Nanobody variants against a Gilliamella conjugal transfer protein

The target is a conjugal transfer protein from Gilliamella, possibly just one domain of it. The nanobody's site combines helices and neighboring loops, with hydrophobic side chains lying among charged and polar ones.

Target sequence: MKSFSKKFLILLTLCCFSSSSFSNEISYEPSINSNDPCTVFICMAGKVKGISSSECSAPTKKFFSIVSKKHGKFNGGRTSNARNGFLGQCSIADPSMINKIISKFGTLRH

Starting nanobody: DVQLVESGGGLVQPGGSLRLSCAASGRTSSIKSMGWFRQAPGKEREFIGAIVLFFDDAYYALSEKGRFTISRDNSKNTLYLQMNSLRPEDTAVYYCAAREGLSLYSVSAVDYWGQGTLVTVSS

Here is the predicted structure of the unmutated complex.
């Protein structure tokens, strides 16, 4: 609200005939949110199937950045549980696919 | 702009099958995911399923498991919804949707909508 958007509120009257969008403004809709659990789930599901894409690089890094340690050292079981919990936040994520992702990647460092 | 045009809707008896199509045209190179939603009379528009275009593999709302299948043709400009074992509660307007982002699973994530095609399941 502290940006230049307020200077263009007058444009609202010009949008009366616009067909679909009433929003003003600048499209801030993120097209990729690499921290979103559903985006990470979709990319890791692709990785289980042997599919990769440059658009999944950051979501994949997010998955592997979730680590848990015990006494300052990497702990595979705690890490696997943390990654499982993160993916479980995604309401469209099929539990059987989450299990496949965690089985294959849940204890890996990278 | 991107234009999405649905077709294949109509009247079908309970237990029947129907295949909907969605033809995409215009500036489609920015589209990363496409999907299907539906809106029954008096209800909110609800997610059915979607596909991330570079995976060419589909994911579905958990409630829709088993009866509906999403696919694409090899030209990659047409999305299909195969609906089997149709029931009267499947009566709705079915919408094709597209997003310039990866995660398409809610109305707020949709960048482009089609006009919709009516499916009526009635004996």
């Amino acid at each position: 609200m502290k940006s230049f958007s307020k200077k263009f509120l007058i444009l609202l009257t010009l949008c009366c005939f616009s067909s679909s969008s009433f929003s003003n403004e600048i499209s801030y809709e993120p097209s990729i949110n690499s921290n979103d659990p559903c985006t990470v789930f979709i990319c890791m599901a692709g990785k289980v199937k042997g599919i990769s894409s440059s658009e999944c690089s950051a979501p994949t890094k997010k998955f592997f950045s979730i680590v848990s340690k015990k006494h300052g050292k990497f702990n595979g079981g705690r890490t696997s549980n943390a990654r499982n919990g993160f993916l479980g936040q995604c309401s469209i994520a099929d539990p059987s696919m989450i299990n496949k992702i965690i089985s294959k990647f849940g204890t890996l460092r990278h | 702009d991107v234009q999405l045009v649905e077709s294949g809707g109509g009247l079908v008896q309970p237990g029947g099958s129907l295949r909907l199509s969605c033809a995409a045209s215009g500036r489609t190179s920015s589209i990363k995911s496409m999907g299907w939603f539906r809106q029954a009379p008096g209800k909110e528009r609800e997610f059915i399923g979607a596909i991330v275009l570079f995976f060419d593999d589909a994911y579905y709302a958990l409630s829709e498991k088993g009866r509906f299948t999403i696919s694409r043709d090899n030209s990659k400009n047409t999305l299909y919804l195969q609906m089997n074992s149709l029931r009267p509660e499947d009566t709705a307007v079915y919408y094709c949707a597209a997003r310039e982002g990866l995660s398409l699973y809610s109305v707020s994530a949709v960048d482009y909508w089609g006009q919709g095609t009516l499916v009526t399941v009635s004996s």

All structures and binding outcomes here are computed predictions, not measurements. Residues are numbered sequentially along each chain, not by an antibody scheme. Each candidate edits the best binder so far, called the reference, and is compared with it.

1. L102Y replaces a CDR3 leucine that touches target T39 and E55 and shares a backbone hydrogen bond with target S31. The candidate ranks lower, so the start remains the reference. No reliable binding geometry emerges, leaving no contacts to explain the result.

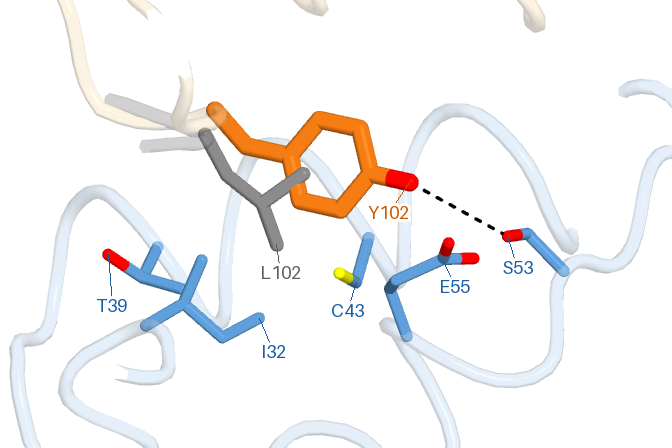
L102Y near target T39, C43 and E55, with the old side chain gray, the new one orange and target residues blue. Each close-up shows one of several predicted models, with close polar atoms joined by dashes; the text follows the consensus of the predictions, so the two can differ.

2. K32I changes a CDR1 lysine resting against target E55, and S103Q changes a CDR3 serine hydrogen-bonded to target T39. Predicted affinity falls, and neither edit is kept. The binder's placement is too uncertain to interpret, and either edit could be responsible.

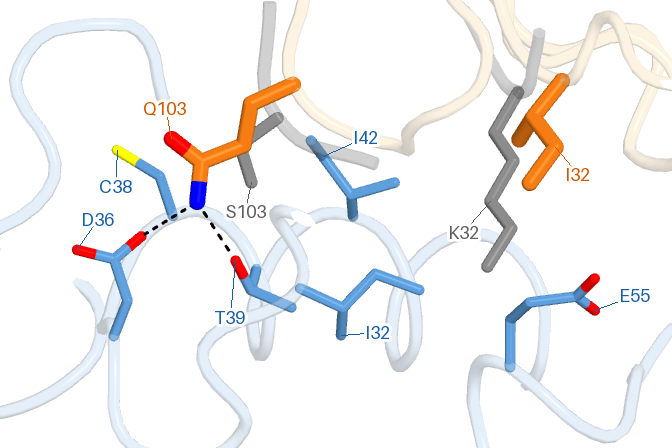
S103Q and K32I with target D36, T39 and E55.

3. D57W replaces a CDR2 aspartate salt-bridged to target K49, while G101H replaces a CDR3 glycine that only grazes target S31. This candidate ranks higher and becomes the reference. The binder shifts, with W57 lying against target F41, I42, A45 and K49, and H101 meeting target I32 and T39. Covering a hydrophobic helix face with an indole may be worth more than the salt bridge, though the histidine could also contribute.

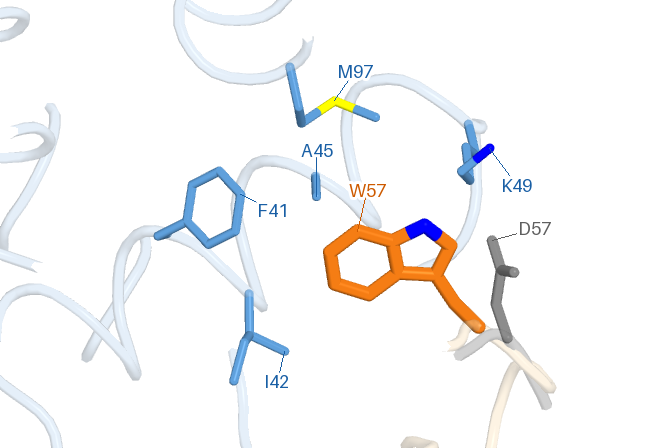
D57W with target F41, I42, A45, K49 and M97.

4. Y59F removes the hydroxyl from a CDR2 tyrosine contacting target I42 and I92. The ranking is essentially unchanged, and the reference keeps tyrosine. Phenylalanine touches the same isoleucines, suggesting that the ring does the work here.

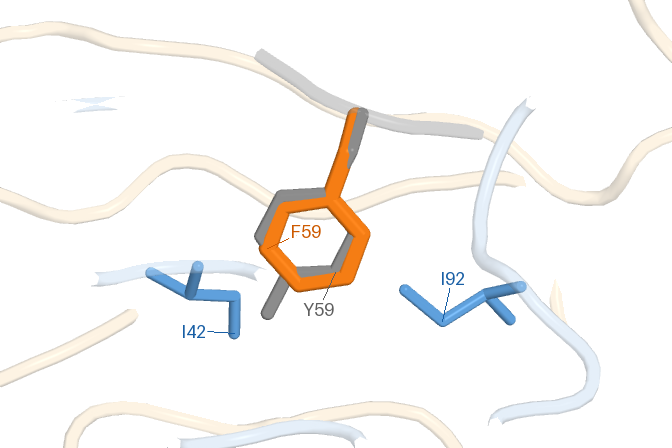
Y59F with target I42 and I92.

5. F54W, F55E and L102Y come together. In CDR2, F54 touches target I51, S53 and C56, and F55 touches target G46 and I51; in CDR3, L102 rests on target E55. The combination is computed to be unfavorable and is dropped. Binder W54 merely brushes target E55, and the new glutamate retains only target I51. Binder Y102 reaches target T39, C43, E55 and C56, hydrogen-bonding to the E55 backbone. Lost CDR2 packing is a plausible cost, but L102Y also ranks lower by itself in candidate 1.

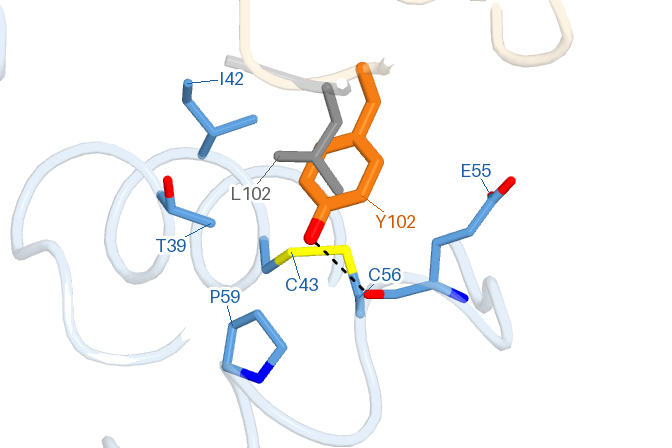
L102Y with target T39, C43, E55 and C56.

6. A109L enlarges a CDR3 alanine that has no consistent contact with the target. Predicted affinity rises, and the edit joins the reference. Leucine reaches target P30, probably adding a nonpolar contact that alanine is too short to make.

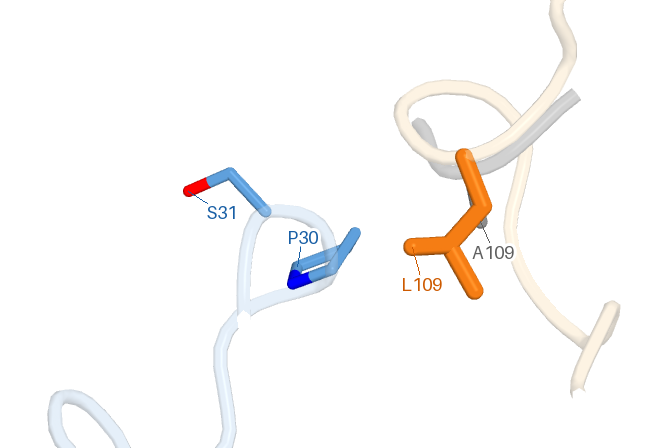
A109L with target P30 and S31.

7. F54Y adds a hydroxyl to the CDR2 ring lying against target I51, S53 and C56. The edit is computed to be favorable and is carried forward. Tyrosine keeps those neighbors and adds target S52, so its polar tip may suit this serine-rich loop. Elsewhere, binder F55 gains target A45 and K49, and binder K65 forms a salt bridge with target D94, while some packing against target I42 and I92 is lost.

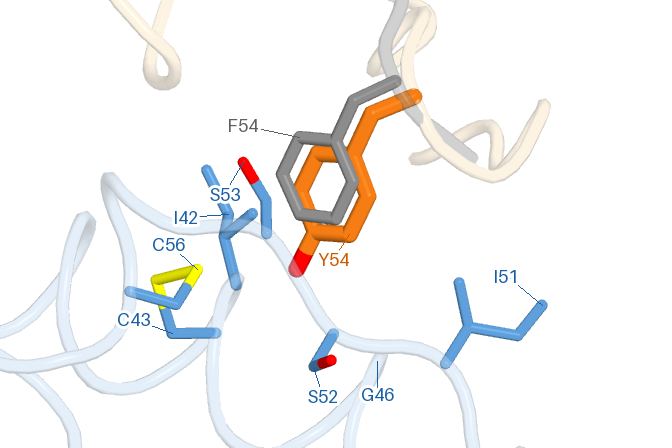
F54Y with target I51, S52, S53 and C56.

8. K32R, Y54I and F55Y alter CDR1 and CDR2. Beforehand, K32 forms a salt bridge with target E55, Y54 contacts target I51 through S53 and C56, and F55 touches target A45, G46, K49 and I51. The candidate ranks higher and is the new reference. Binder R32 has no lasting contact and I54 only skims the loop, while Y55 sits against target I42, G46 and I51. In CDR3, H101 gains a hydrogen bond to target E55, and R99 to the target S31 backbone. Handing target E55 over to CDR3 may help, but no single edit can take the credit.

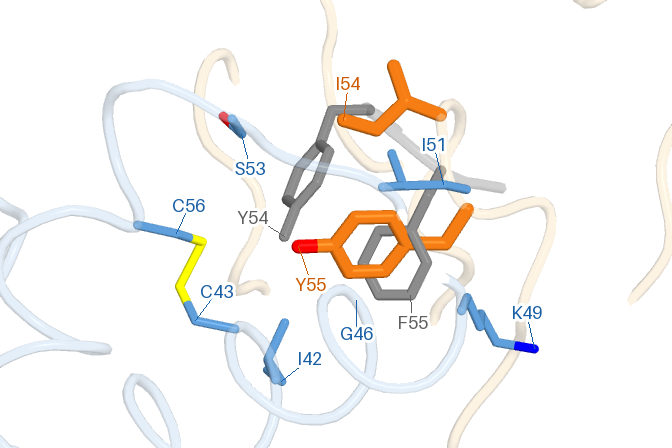
F55Y and Y54I with target I42, G46, I51 and S53.

9. Y55L, L102F and Y105E span CDR2 and CDR3. Binder Y55 touches target I42, G46 and I51, L102 has a backbone hydrogen bond with target E55, and Y105 hydrogen-bonds to target D36 while touching C38 and I92. Predicted affinity falls sharply, and the reference stands. Binder L55 keeps only target I51, F102 meets target C43, E55 and C56, and E105 lands near target D36. Repulsion between those carboxylates probably compounds the lost tyrosine packing.

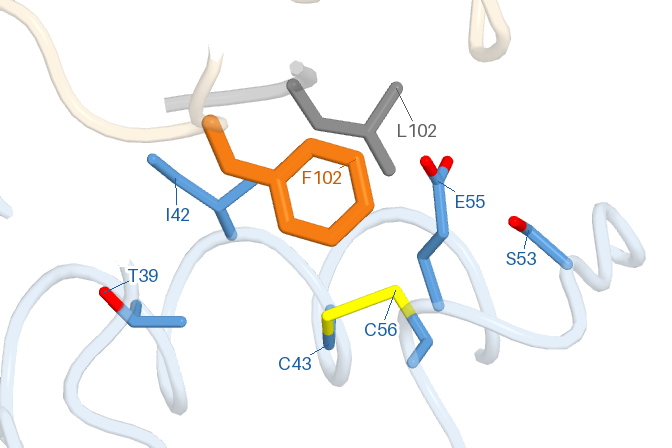
L102F with target C43, E55 and C56.

10. L102F alone replaces the leucine that rests on target E55 and makes a backbone hydrogen bond with it. The candidate ranks far lower, so leucine stays. The ring contacts target S53 and C56 instead, and binder R99 and H101 lose their hydrogen bonds. Together with L102Y, this suggests that an aromatic ring here is too bulky for the preferred CDR3 arrangement.

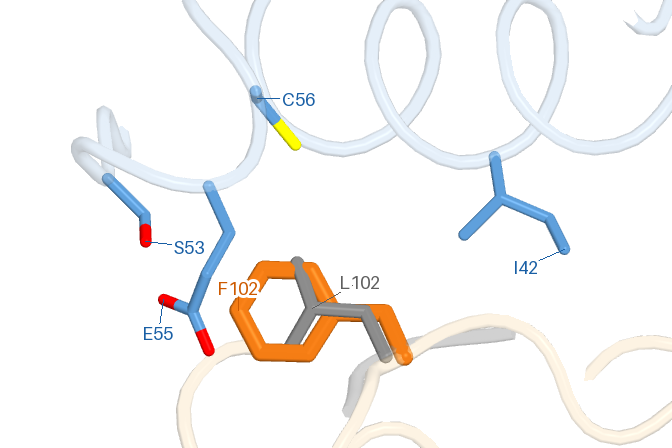
L102F with target I42, S53, E55 and C56.

11. Y55D and Y105S replace the tyrosines contacting target I42, G46 and I51, and target D36, C38 and I92, respectively. The pair is computed to be strongly unfavorable and is discarded. Binder D55 touches target I51 and forms a salt bridge with K49, while S105 makes only glancing contacts. The new charge pair apparently cannot replace the surface the rings cover.

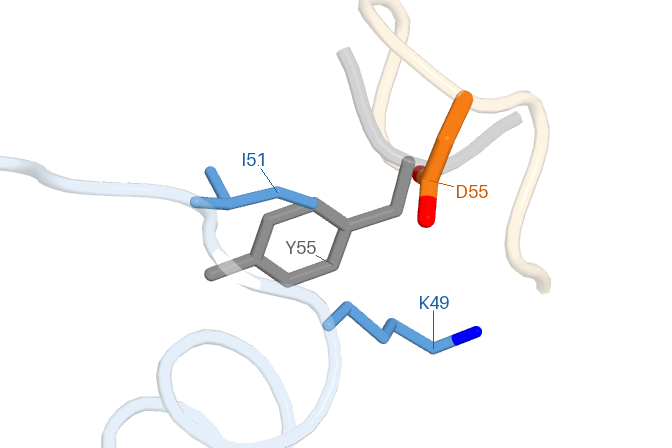
Y55D with target K49 and I51, the old binder overlaid on the new pose.

12. I54T changes a residue skimming target I51 through S53, and R99K changes the CDR3 arginine hydrogen-bonded to the target S31 backbone. Predicted affinity falls, leaving the reference in place. Binder T54 just grazes target I51, K99 leans on target I32, and H101 and L102 lose their hydrogen bonds with target E55. Arginine may help position CDR3, although its effect is not isolated.

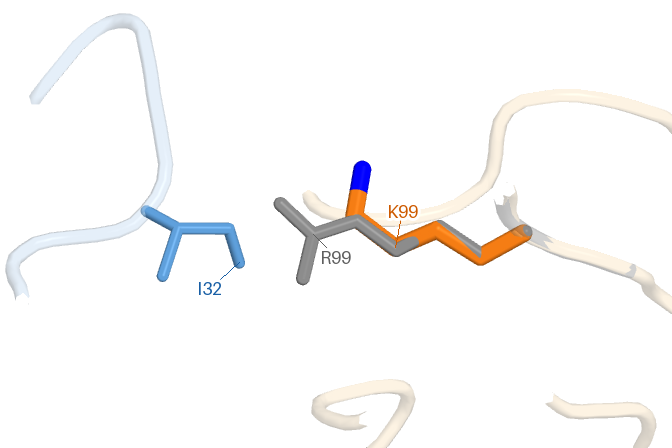
R99K with target I32, the old binder overlaid on the new pose.

13. Y55M, W57D and H101G are combined. In the reference, Y55 touches target I42, G46 and I51, W57 covers target F41, A45, K49 and M97, and H101 touches target I32 and hydrogen-bonds to E55. This candidate ranks much lower and is not kept. In a shifted pose, M55 meets target I51 and C56, D57 pairs with target K49, and G101 has no stable contact. As in candidate 3, tryptophan and histidine together seem to offer more than the salt bridge.

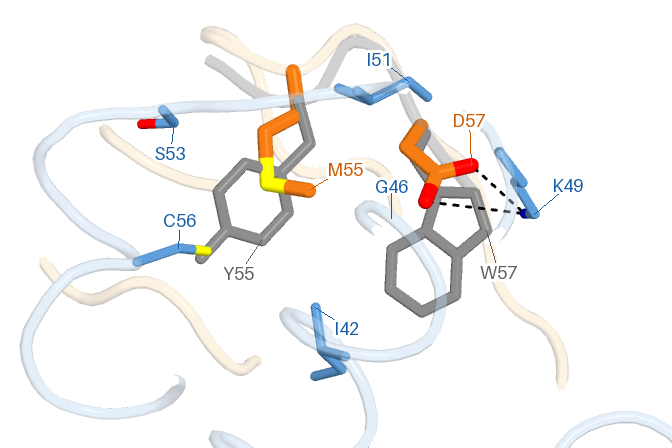
Y55M and W57D with target K49, I51 and C56, the old binder overlaid on the new pose.

14. Y55L and H101G replace the tyrosine beside target I42, G46 and I51 and the histidine beside target I32 and E55. Predicted affinity falls steeply, so both old residues stay. Leucine again holds only target I51, glycine makes no steady contact, and binder R99 and L102 lose their hydrogen bonds. Retaining binder W57 appears insufficient when these rings are gone.

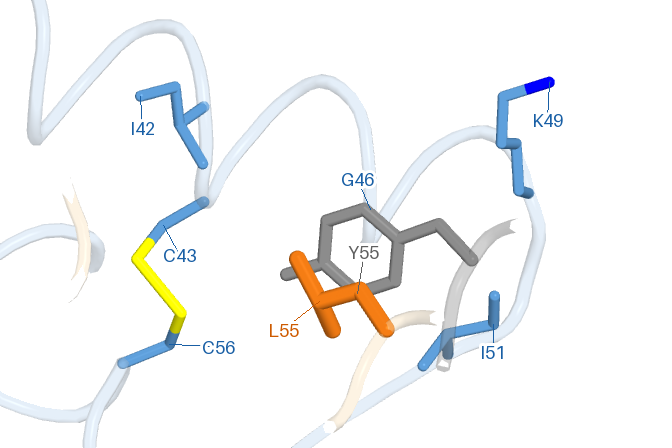
Y55L with target I42, G46 and I51.

15. Y55H changes the ring against target I42, G46 and I51, while Y105F removes the hydroxyl from the tyrosine contacting target D36, C38 and I92. The edits are computed to be very unfavorable and are dropped. The binder shifts: H55 hydrogen-bonds to the target I42 backbone but loses I51, F105 has no persistent contact, and W57 leaves target A45 and K49. The hydrogen bond to target D36 may anchor binder Y105, though the smaller, more polar histidine could equally drive the shift.

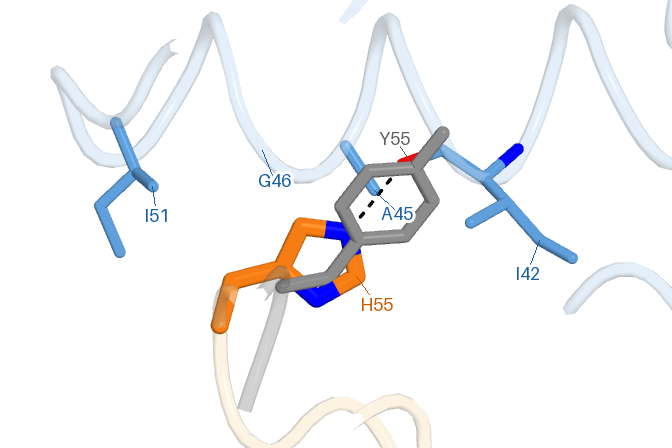
Y55H with target I42, A45, G46 and I51, the old binder overlaid on the new pose.

16. I54M and W57Q replace the isoleucine lightly touching target I51 through S53 and the tryptophan covering target F41, A45, K49 and M97. The candidate ranks far lower, and the reference is unchanged. Binder M54 contacts target I51 and S53, while Q57 keeps only target K49, with a hydrogen bond. Uncovering the hydrophobic helix face is the likely cost, but the edits are not separated.

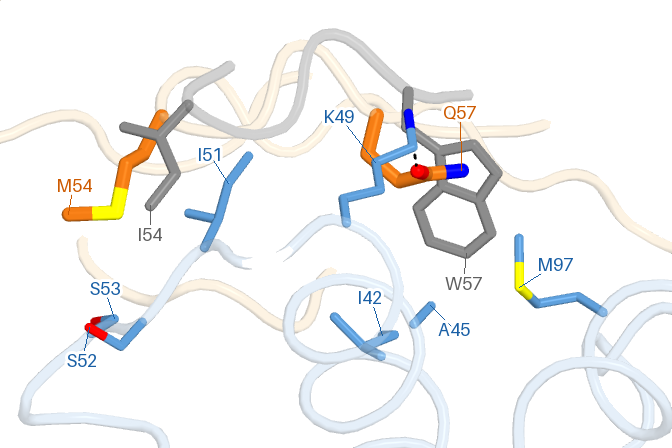
W57Q and I54M with target A45, K49, I51, S53 and M97.

The best design overall is candidate 8, carrying K32R, F54I, F55Y, D57W, G101H and A109L. It ranks far higher than the start, and its interface is predicted with confidence.

Final nanobody: DVQLVESGGGLVQPGGSLRLSCAASGRTSSIRSMGWFRQAPGKEREFIGAIVLIYDWAYYALSEKGRFTISRDNSKNTLYLQMNSLRPEDTAVYYCAAREHLSLYSVSLVDYWGQGTLVTVSS

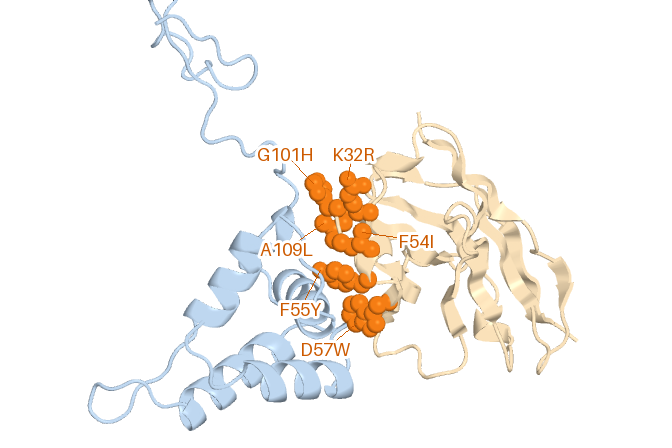
The final complex, with the target pale blue, the binder pale orange and side chains that differ from the start as orange spheres.

Against this target, the predictions favor large aromatics in CDR2: tryptophan at binder position 57 over target F41, A45, K49 and M97, and tyrosine, or perhaps phenylalanine, at 55 against target G46 and I51. Binder position 59 accepts tyrosine or phenylalanine, joining framework F47 and L62 around target I92. Binder positions 32 and 54 contribute little direct contact in the final model.

In CDR3, the predictions favor R99 bonding to the target S31 backbone, H101 and L102 engaging target E55, and Y105 combining packing with a hydrogen bond to target D36. Leucine is preferred over alanine at binder position 109, although its contact with target P30 is not among the main final ones.

The clearest thing to avoid is phenylalanine or tyrosine at binder position 102, since each lowers predicted affinity on its own. Evidence from combined edits also argues against aliphatic, acidic or smaller polar residues at binder position 55, an acid near target D36, and trading aromatic coverage for a salt bridge or hydrogen bond to target K49.